The target was a UspA domain-containing protein from a mollusc, belonging to the universal stress protein family.

Target sequence: MARADASRVVALAIDESEHSDNAFHWYCDHIHKHGDYLLLIHIPESYDFTMASPAVVEQLLKELEERVDNLEKKYRDRLLNKRISGKFRTACGKPGEKIVSIAREEGATLIITGTRGLGKFRRTIMGSVSDYIVHHASVPVLVCRWKQKDDTKS

Starting nanobody sequence: EVQLLESGGGLVQPGGSLRLSCAASGRTDSLILMAWFRQAPGKERELVSEIMFLGSTNYADSVKGRFTISRDNSKNTLYLQMNSLKPEDTAVYYCNAASLGGTFRGKYWGQGTLVTVSS

Co-folded model of the target and the binder:
Amino acid sequence: MARADASRVVALAIDESEHSDNAFHWYCDHIHKHGDYLLLIHIPESYDFTMASPAVVEQLLKELEERVDNLEKKYRDRLLNKRISGKFRTACGKPGEKIVSIAREEGATLIITGTRGLGKFRRTIMGSVSDYIVHHASVPVLVCRWKQKDDTKS
Amino acid sequence: EVQLLESGGGLVQPGGSLRLSCAASGRTDSLILMAWFRQAPGKERELVSEIMFLGSTNYADSVKGRFTISRDNSKNTLYLQMNSLKPEDTAVYYCNAASLGGTFRGKYWGQGTLVTVSS
């Protein structure tokens, strides 16, 4: 289904973490409306070349490319299973800035992001990316809290 | 899809300078790496310089100290400032970009611009 025919465009920030898994399932269970178009946005971590030869740069790019491909395939399969229309977008840059700008470009009316968890030192419930999105987005932002699993916290 | 268009090649005397430009158009927000390659007659295409989206650079040993790669994100343009040119620098120079992401993944190449260094 084309985006132009959608009744609502929802942007979901994703990565390989369980935070993104939780946010996706929460969207499907509690937010999803018939006719939604789900814009999946992933901004991969970039590598610094200052210590890397051209051969090492090529290897790092191949590894990054493979991780992005795997993530895209994972979520494409999820969209098919849930019969949700959508697409995957990736870009280079600072995650918060790029998520907000891509969501605006694509006409999203809602941005969903997970938390990066709580750091022991800071005791924050939001990471820097989620914090940026909340402060800079021009549309509603849903911060989907990661519900801690007892067997994964030691 | 990304399109790359080089310009700035020409004939220059040894010791001279040239500035190459490469204009990128299309889906440029996923260009993780841009680079200049060159190919002299009868030789394989070789990397001259590369620049990541964060600004880190690499140079071939043969051009270090003489060439400077840069990128203007506002114009989506890659540059190569070539100083102290030598006859060995004579080649067709190609702009190259690596894109990250599904539909627009791949390596993109320009058509090349000829640089001739001769007295």

The site comprised a target helix running from about P54 to R76, the loop before it, and a strand and loop from R89 to G93. Numbering is sequential along each chain, rather than by an antibody scheme.

All structures and binding effects here are computed predictions, plausible but unmeasured. Each candidate carried replacements in the nanobody and was compared with the reference, the best design so far.

## Candidate 1

With M52N, G102I and K107A, computed binding went down sharply. In the reference, M52 in CDR2 lay against target F49, K107 in CDR3 formed a salt bridge with target E58, and G102 grazed target E72. The candidate could not be docked reliably, leaving the cause unresolved.

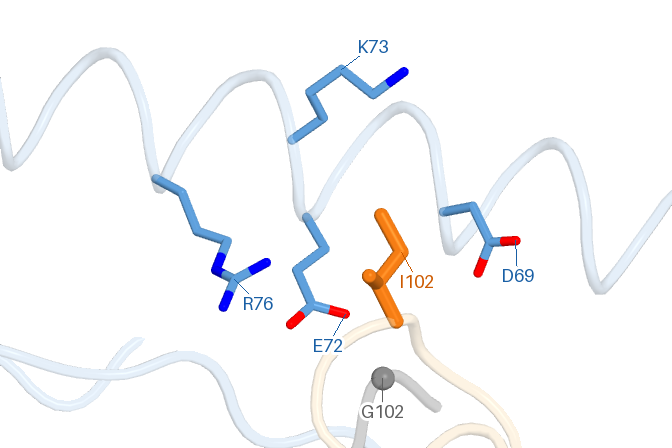
G102I is shown near target D69, E72 and R76, with the old side chain gray, the new orange and target residues blue. Dashes in these pictures mark polar contacts in a single prediction; only those that persist from model to model count as bonds in the text.

## Candidate 2

M52T, L54D and K107R sent computed binding up, and became part of the reference. T52 kept the contact with target F49. D54 traded leucine's contact with target S46 for packing on F49 and a hydrogen bond to its backbone, despite the nearby negative D48. R107 paired with target E65 as well as E58, as arginine's broad charged group allows. No replacement could be credited alone.

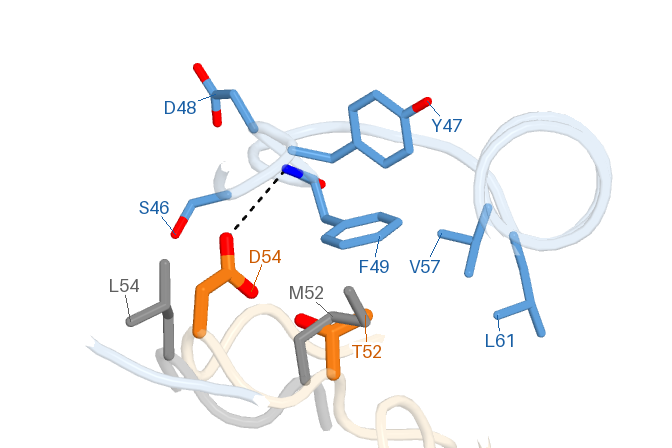
L54D and M52T are shown with target S46, D48 and F49.

## Candidate 3

Computed binding went down with F53P in CDR2. Phenylalanine had touched target F49 and C92, whereas proline reached only F49, and binder S30 and I32 also lost contacts. The small, rigid ring probably left a gap.

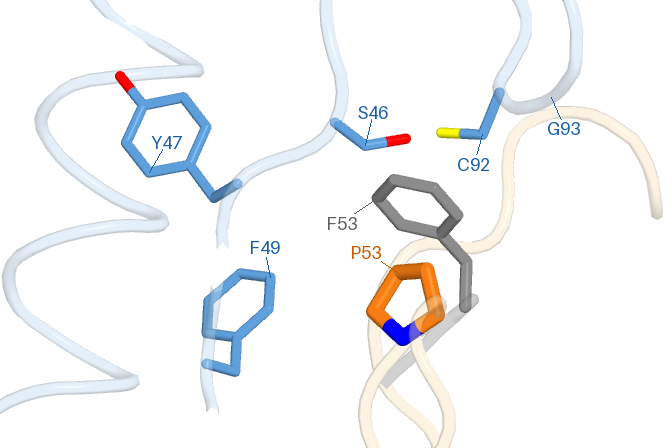
F53P is shown with target F49, C92 and G93.

## Candidate 4

G106H in CDR3 took computed binding up and was carried forward. Glycine had made no lasting contact. Histidine rested on target E65, which binder R105 no longer packed against, and hydrogen-bonded to target D69. Its polar ring plausibly suited this acidic stretch.

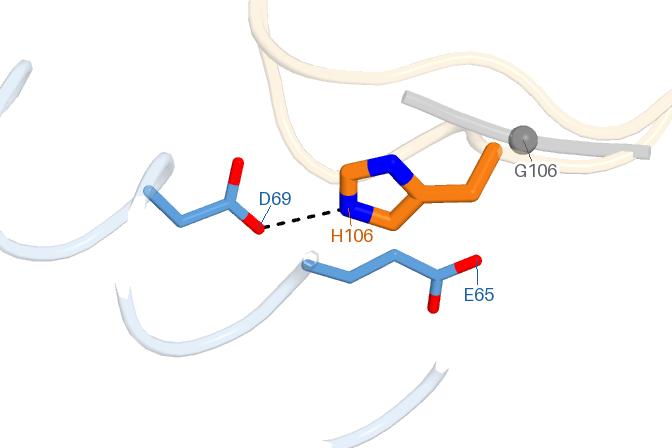
G106H is shown with target E65 and D69.

## Candidate 5

After L100Y in CDR3, computed binding went down steeply. Leucine had sat against target L64 and E65. Tyrosine left E65, spread over P44, L64, V68 and T90 to C92, and hydrogen-bonded to the backbone of A91 and C92. These richer contacts did not explain the loss.

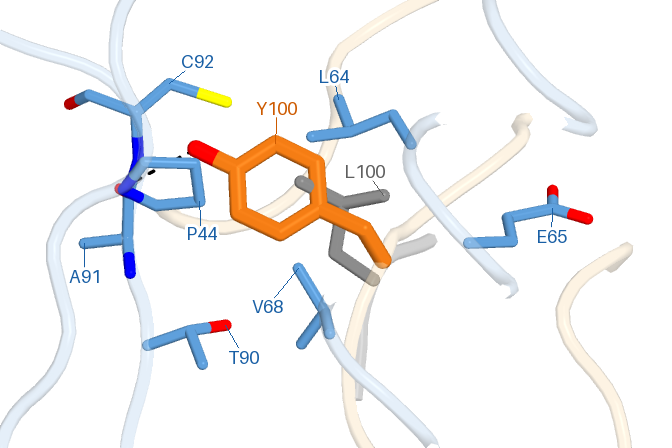
L100Y is shown with target L64, E65, A91 and C92.

## Candidate 6

E50R in CDR2 brought computed binding down. Glutamate had lain against target P54; arginine instead touched V57 and hydrogen-bonded to the target's A52 backbone. Binder N58 lost its own bond to that backbone, and binder D54 left F49, suggesting that arginine displaced useful contacts.

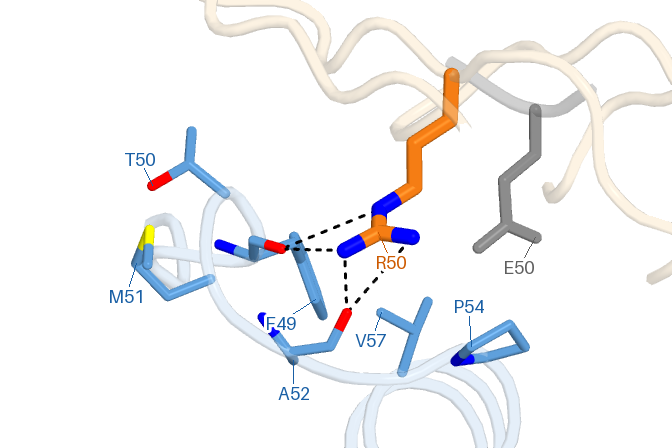
E50R is shown with target A52, P54 and V57.

## Candidate 7

For S30W, E50K and T103I, computed binding went far down. S30 in CDR1 had touched target T90, E50 had met target P54, and T103 in CDR3 had brushed target D69 and E72. Added bulk or reversed charge may have interfered, but no trustworthy pose emerged.

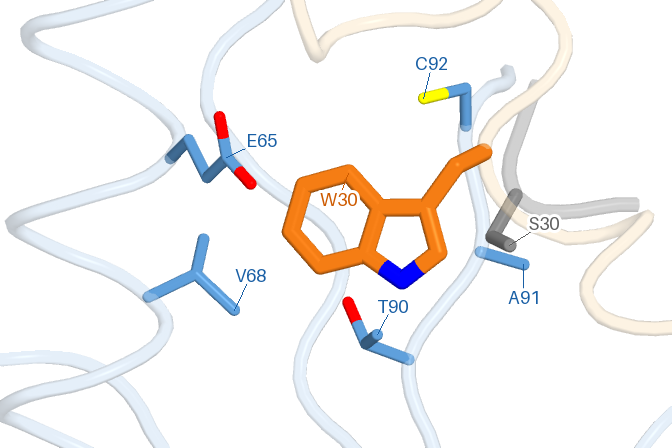
S30W is shown near target T90, A91 and C92.

## Candidate 8

F104S in CDR3 left computed binding about level, and was not kept. Neither side chain touched the target consistently, so the ring appeared dispensable.

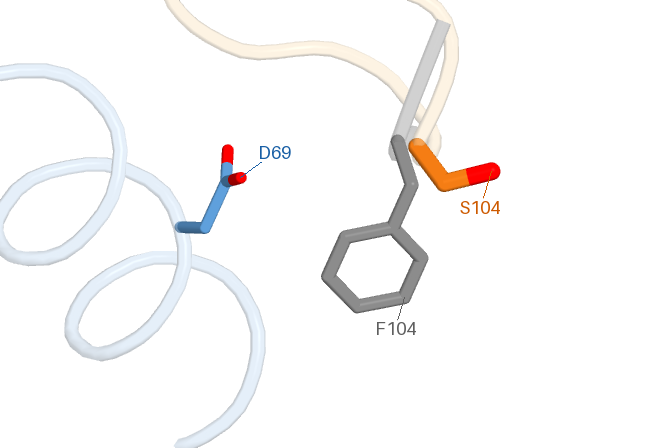
F104S is shown near target D69.

## Candidate 9

With S30E, S99V and F104G, computed binding held steady, and the reference stood. E30 still touched target T90, V99 skimmed target E65 as serine had, and G104 came marginally into reach of target D69. Binder L100 exchanged E65 for P44 and C92, with no evident net benefit.

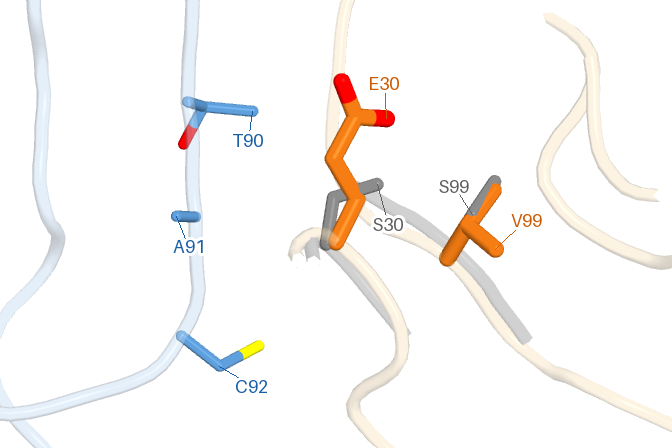
S30E and S99V are shown with target T90, A91 and C92.

## Candidate 10

L31W, T52L and H106R drove computed binding well down. W31, like leucine, scarcely met target C92, while L52 added target V57 to its F49 contact. R106 lost histidine's bond to target D69 and only grazed E65, and binder D29 switched its salt bridge from R89 to K98. Either change might have contributed.

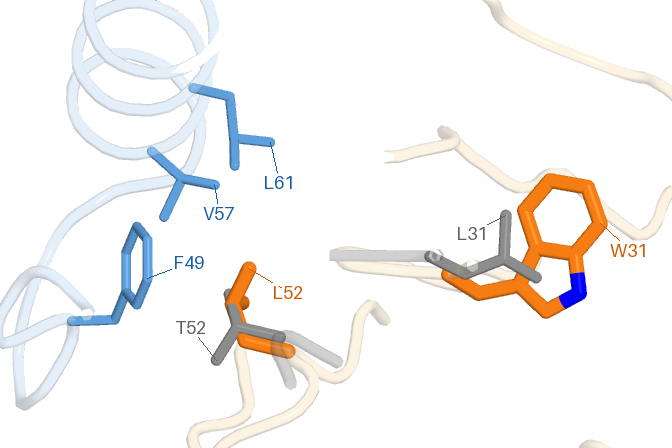
T52L and L31W are shown with target F49, V57 and L61.

## Candidate 11

Computed binding hardly moved with I32V in CDR1, so isoleucine stayed. The shorter valine gave up target F49 and L64 but retained L61 and C92, perhaps the more important partners.

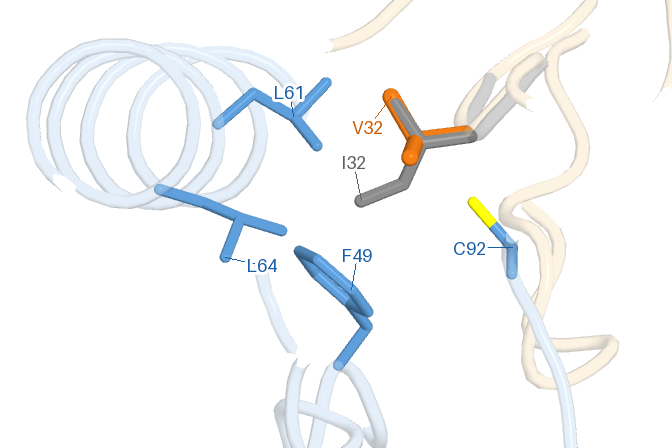
I32V is shown with target F49, L61, L64 and C92.

## Candidate 12

D29Y, D54Y and R107F took computed binding down heavily. D29 in CDR1 had formed a salt bridge with target R89, D54 had touched target F49, and R107 had paired with target E58. Neutral rings cannot make salt bridges, though without a dependable pose this explanation remained tentative.

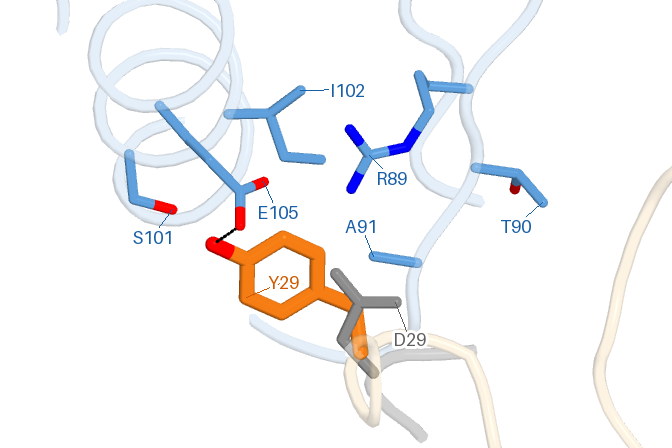
D29Y is shown near target R89, A91 and E105.

## Candidate 13

Computed binding went up with S30T, D54E and S99A, giving a new reference. T30 stayed on target T90, and A99 remained at the fringe of target E65. The longer E54 left F49 to hydrogen-bond with target S46, no longer lying close to the negative D48. Binder A98 also gained contact with target L61. Reduced repulsion may have helped, but the replacements were not separated.

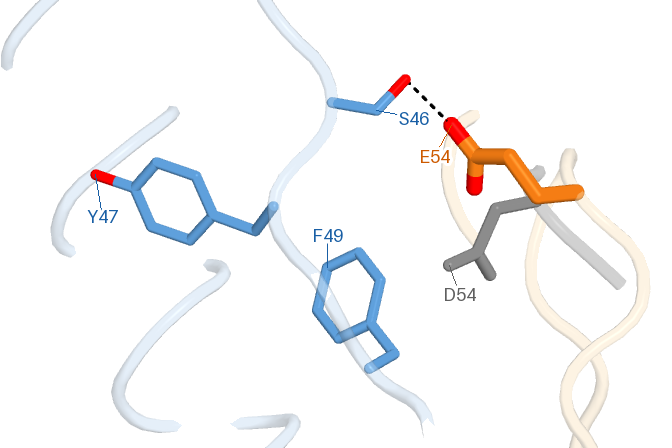
D54E is shown with target S46, Y47 and F49.

## Candidate 14

L31Y, S56A and G102N sent computed binding a long way down. The nanobody bound in a different pose. Y31 lost leucine's faint contact with target C92, and A56 in CDR2 left target F49. N102 hydrogen-bonded to target K98, whereas glycine's backbone had bonded to E72. Which replacement caused the shift was unclear.

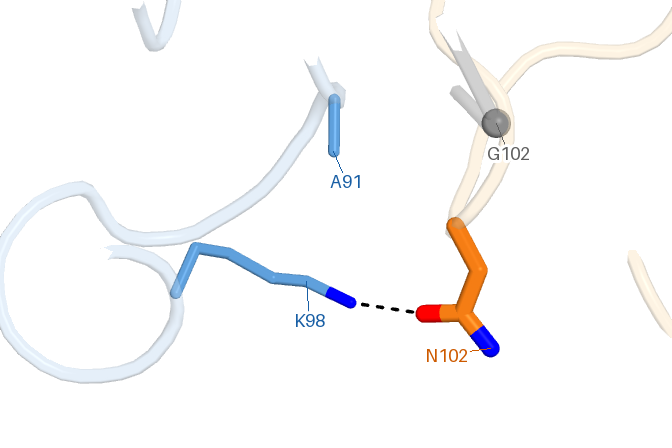
G102N is shown near target A91 and K98, with the old binder laid onto the new pose.

## Candidate 15

F53Y made little difference to computed binding and was not adopted. Both rings lay against target C92 and G93, so the added hydroxyl seemed tolerated but unhelpful.

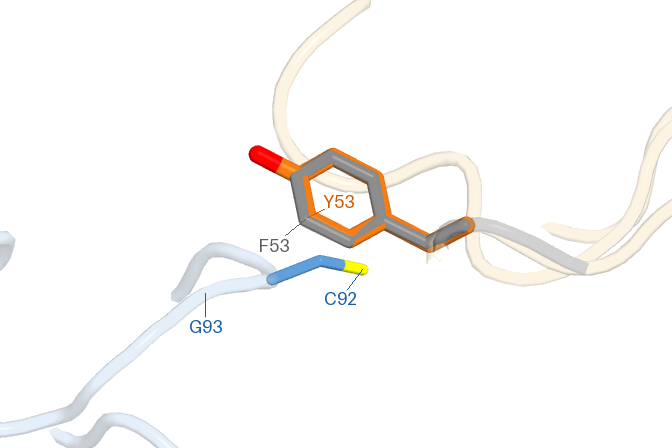
F53Y is shown with target C92 and G93.

## Candidate 16

With E54D, T103S and R107D, computed binding went down greatly. D54 exchanged its bond to target S46 for the F49 contact near D48, and S103 lost threonine's marginal contacts. D107 forfeited the salt bridges to target E58 and E65 and the packing on L61. Since earlier references had tolerated D54, placing a negative charge by those glutamates was the likelier main cause.

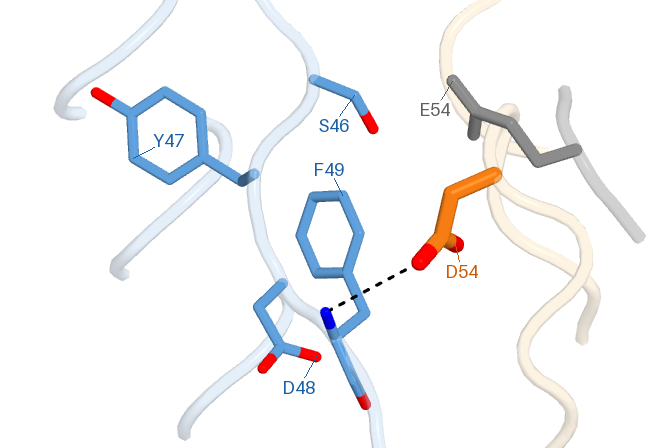
E54D is shown with target S46, D48 and F49.

## Candidate 17

D29N, F53M and N58F pushed computed binding far down. They removed the charge facing target R89, the ring on target C92 and G93, and the CDR2 amide bonded to the target's A52 backbone. No convincing complex was predicted, so these losses could not be ranked.

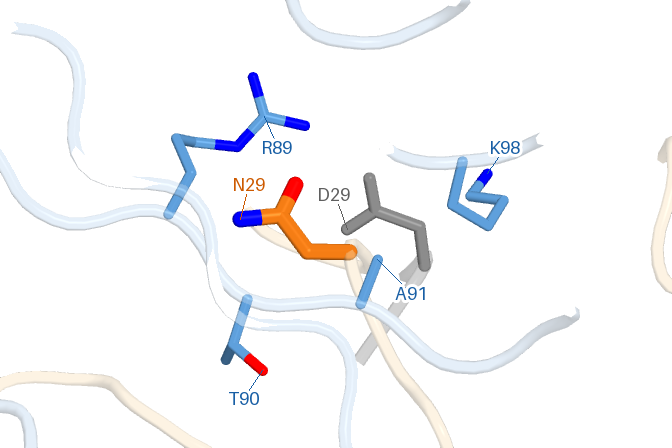
D29N is shown near target R89 and A91, with the variant laid onto the earlier design's pose.

## Candidate 18

Computed binding went down sharply with D29Y, F53W and E54N. Y29 kept the packing on target A91 and the backbone bond to C92, but lost the R89 salt bridge. W53 stayed on C92 while trading G93 for S46 and F49, and N54 bonded to the target's Y47 backbone instead of S46. Every candidate replacing D29 fared poorly, suggesting that its charge mattered, although it was never changed alone.

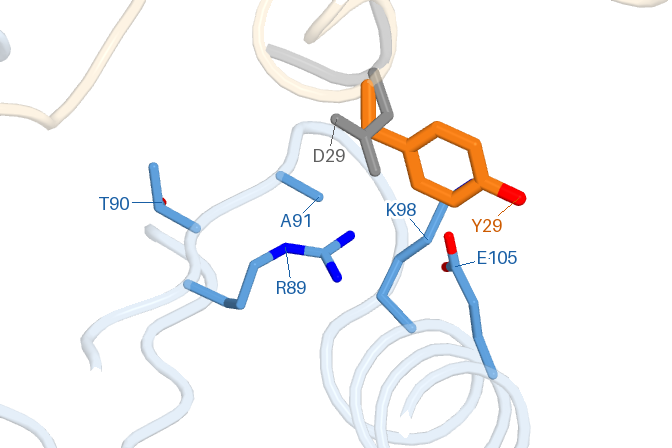
D29Y is shown with target R89, A91 and E105.

## The final design

Candidate 13 was the best overall, carrying S30T, M52T, L54E, S99A, G106H and K107R relative to the start. Its computed binding was far higher, and its interface was predicted with confidence.

Final sequence: EVQLLESGGGLVQPGGSLRLSCAASGRTDTLILMAWFRQAPGKERELVSEITFEGSTNYADSVKGRFTISRDNSKNTLYLQMNSLKPEDTAVYYCNAAALGGTFRHRYWGQGTLVTVSS

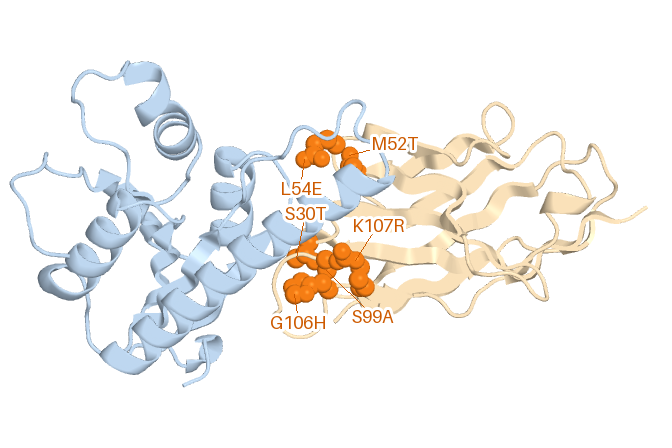
The final complex is shown with the target pale blue, the binder pale orange and side chains differing from the start as orange spheres.

## What the target wants

The predictions favored covering the target's nonpolar patch at V57, L61, L64 and C92 with moderate aliphatic side chains at binder positions 32, 33 and 100, and phenylalanine or tyrosine at 53. Along the acidic helix, they favored binder H106 hydrogen-bonding to D69 and R107 pairing with E58 and E65. Binder D29 supplied the opposite charge for target R89.

At the target's loop, the preferred arrangement put small binder residues T52 and S56 against F49, binder E54 on S46, and binder N58 on the A52 backbone, with binder E50 against P54. Binder position 104 appeared tolerant.

The predictions disfavored proline at 53, arginine at 50 and tyrosine at 100. Less certainly, because other replacements accompanied them, they also argued against removing the charges at 29 and 107 or enlarging G102. Extra contacts alone did not ensure better computed binding.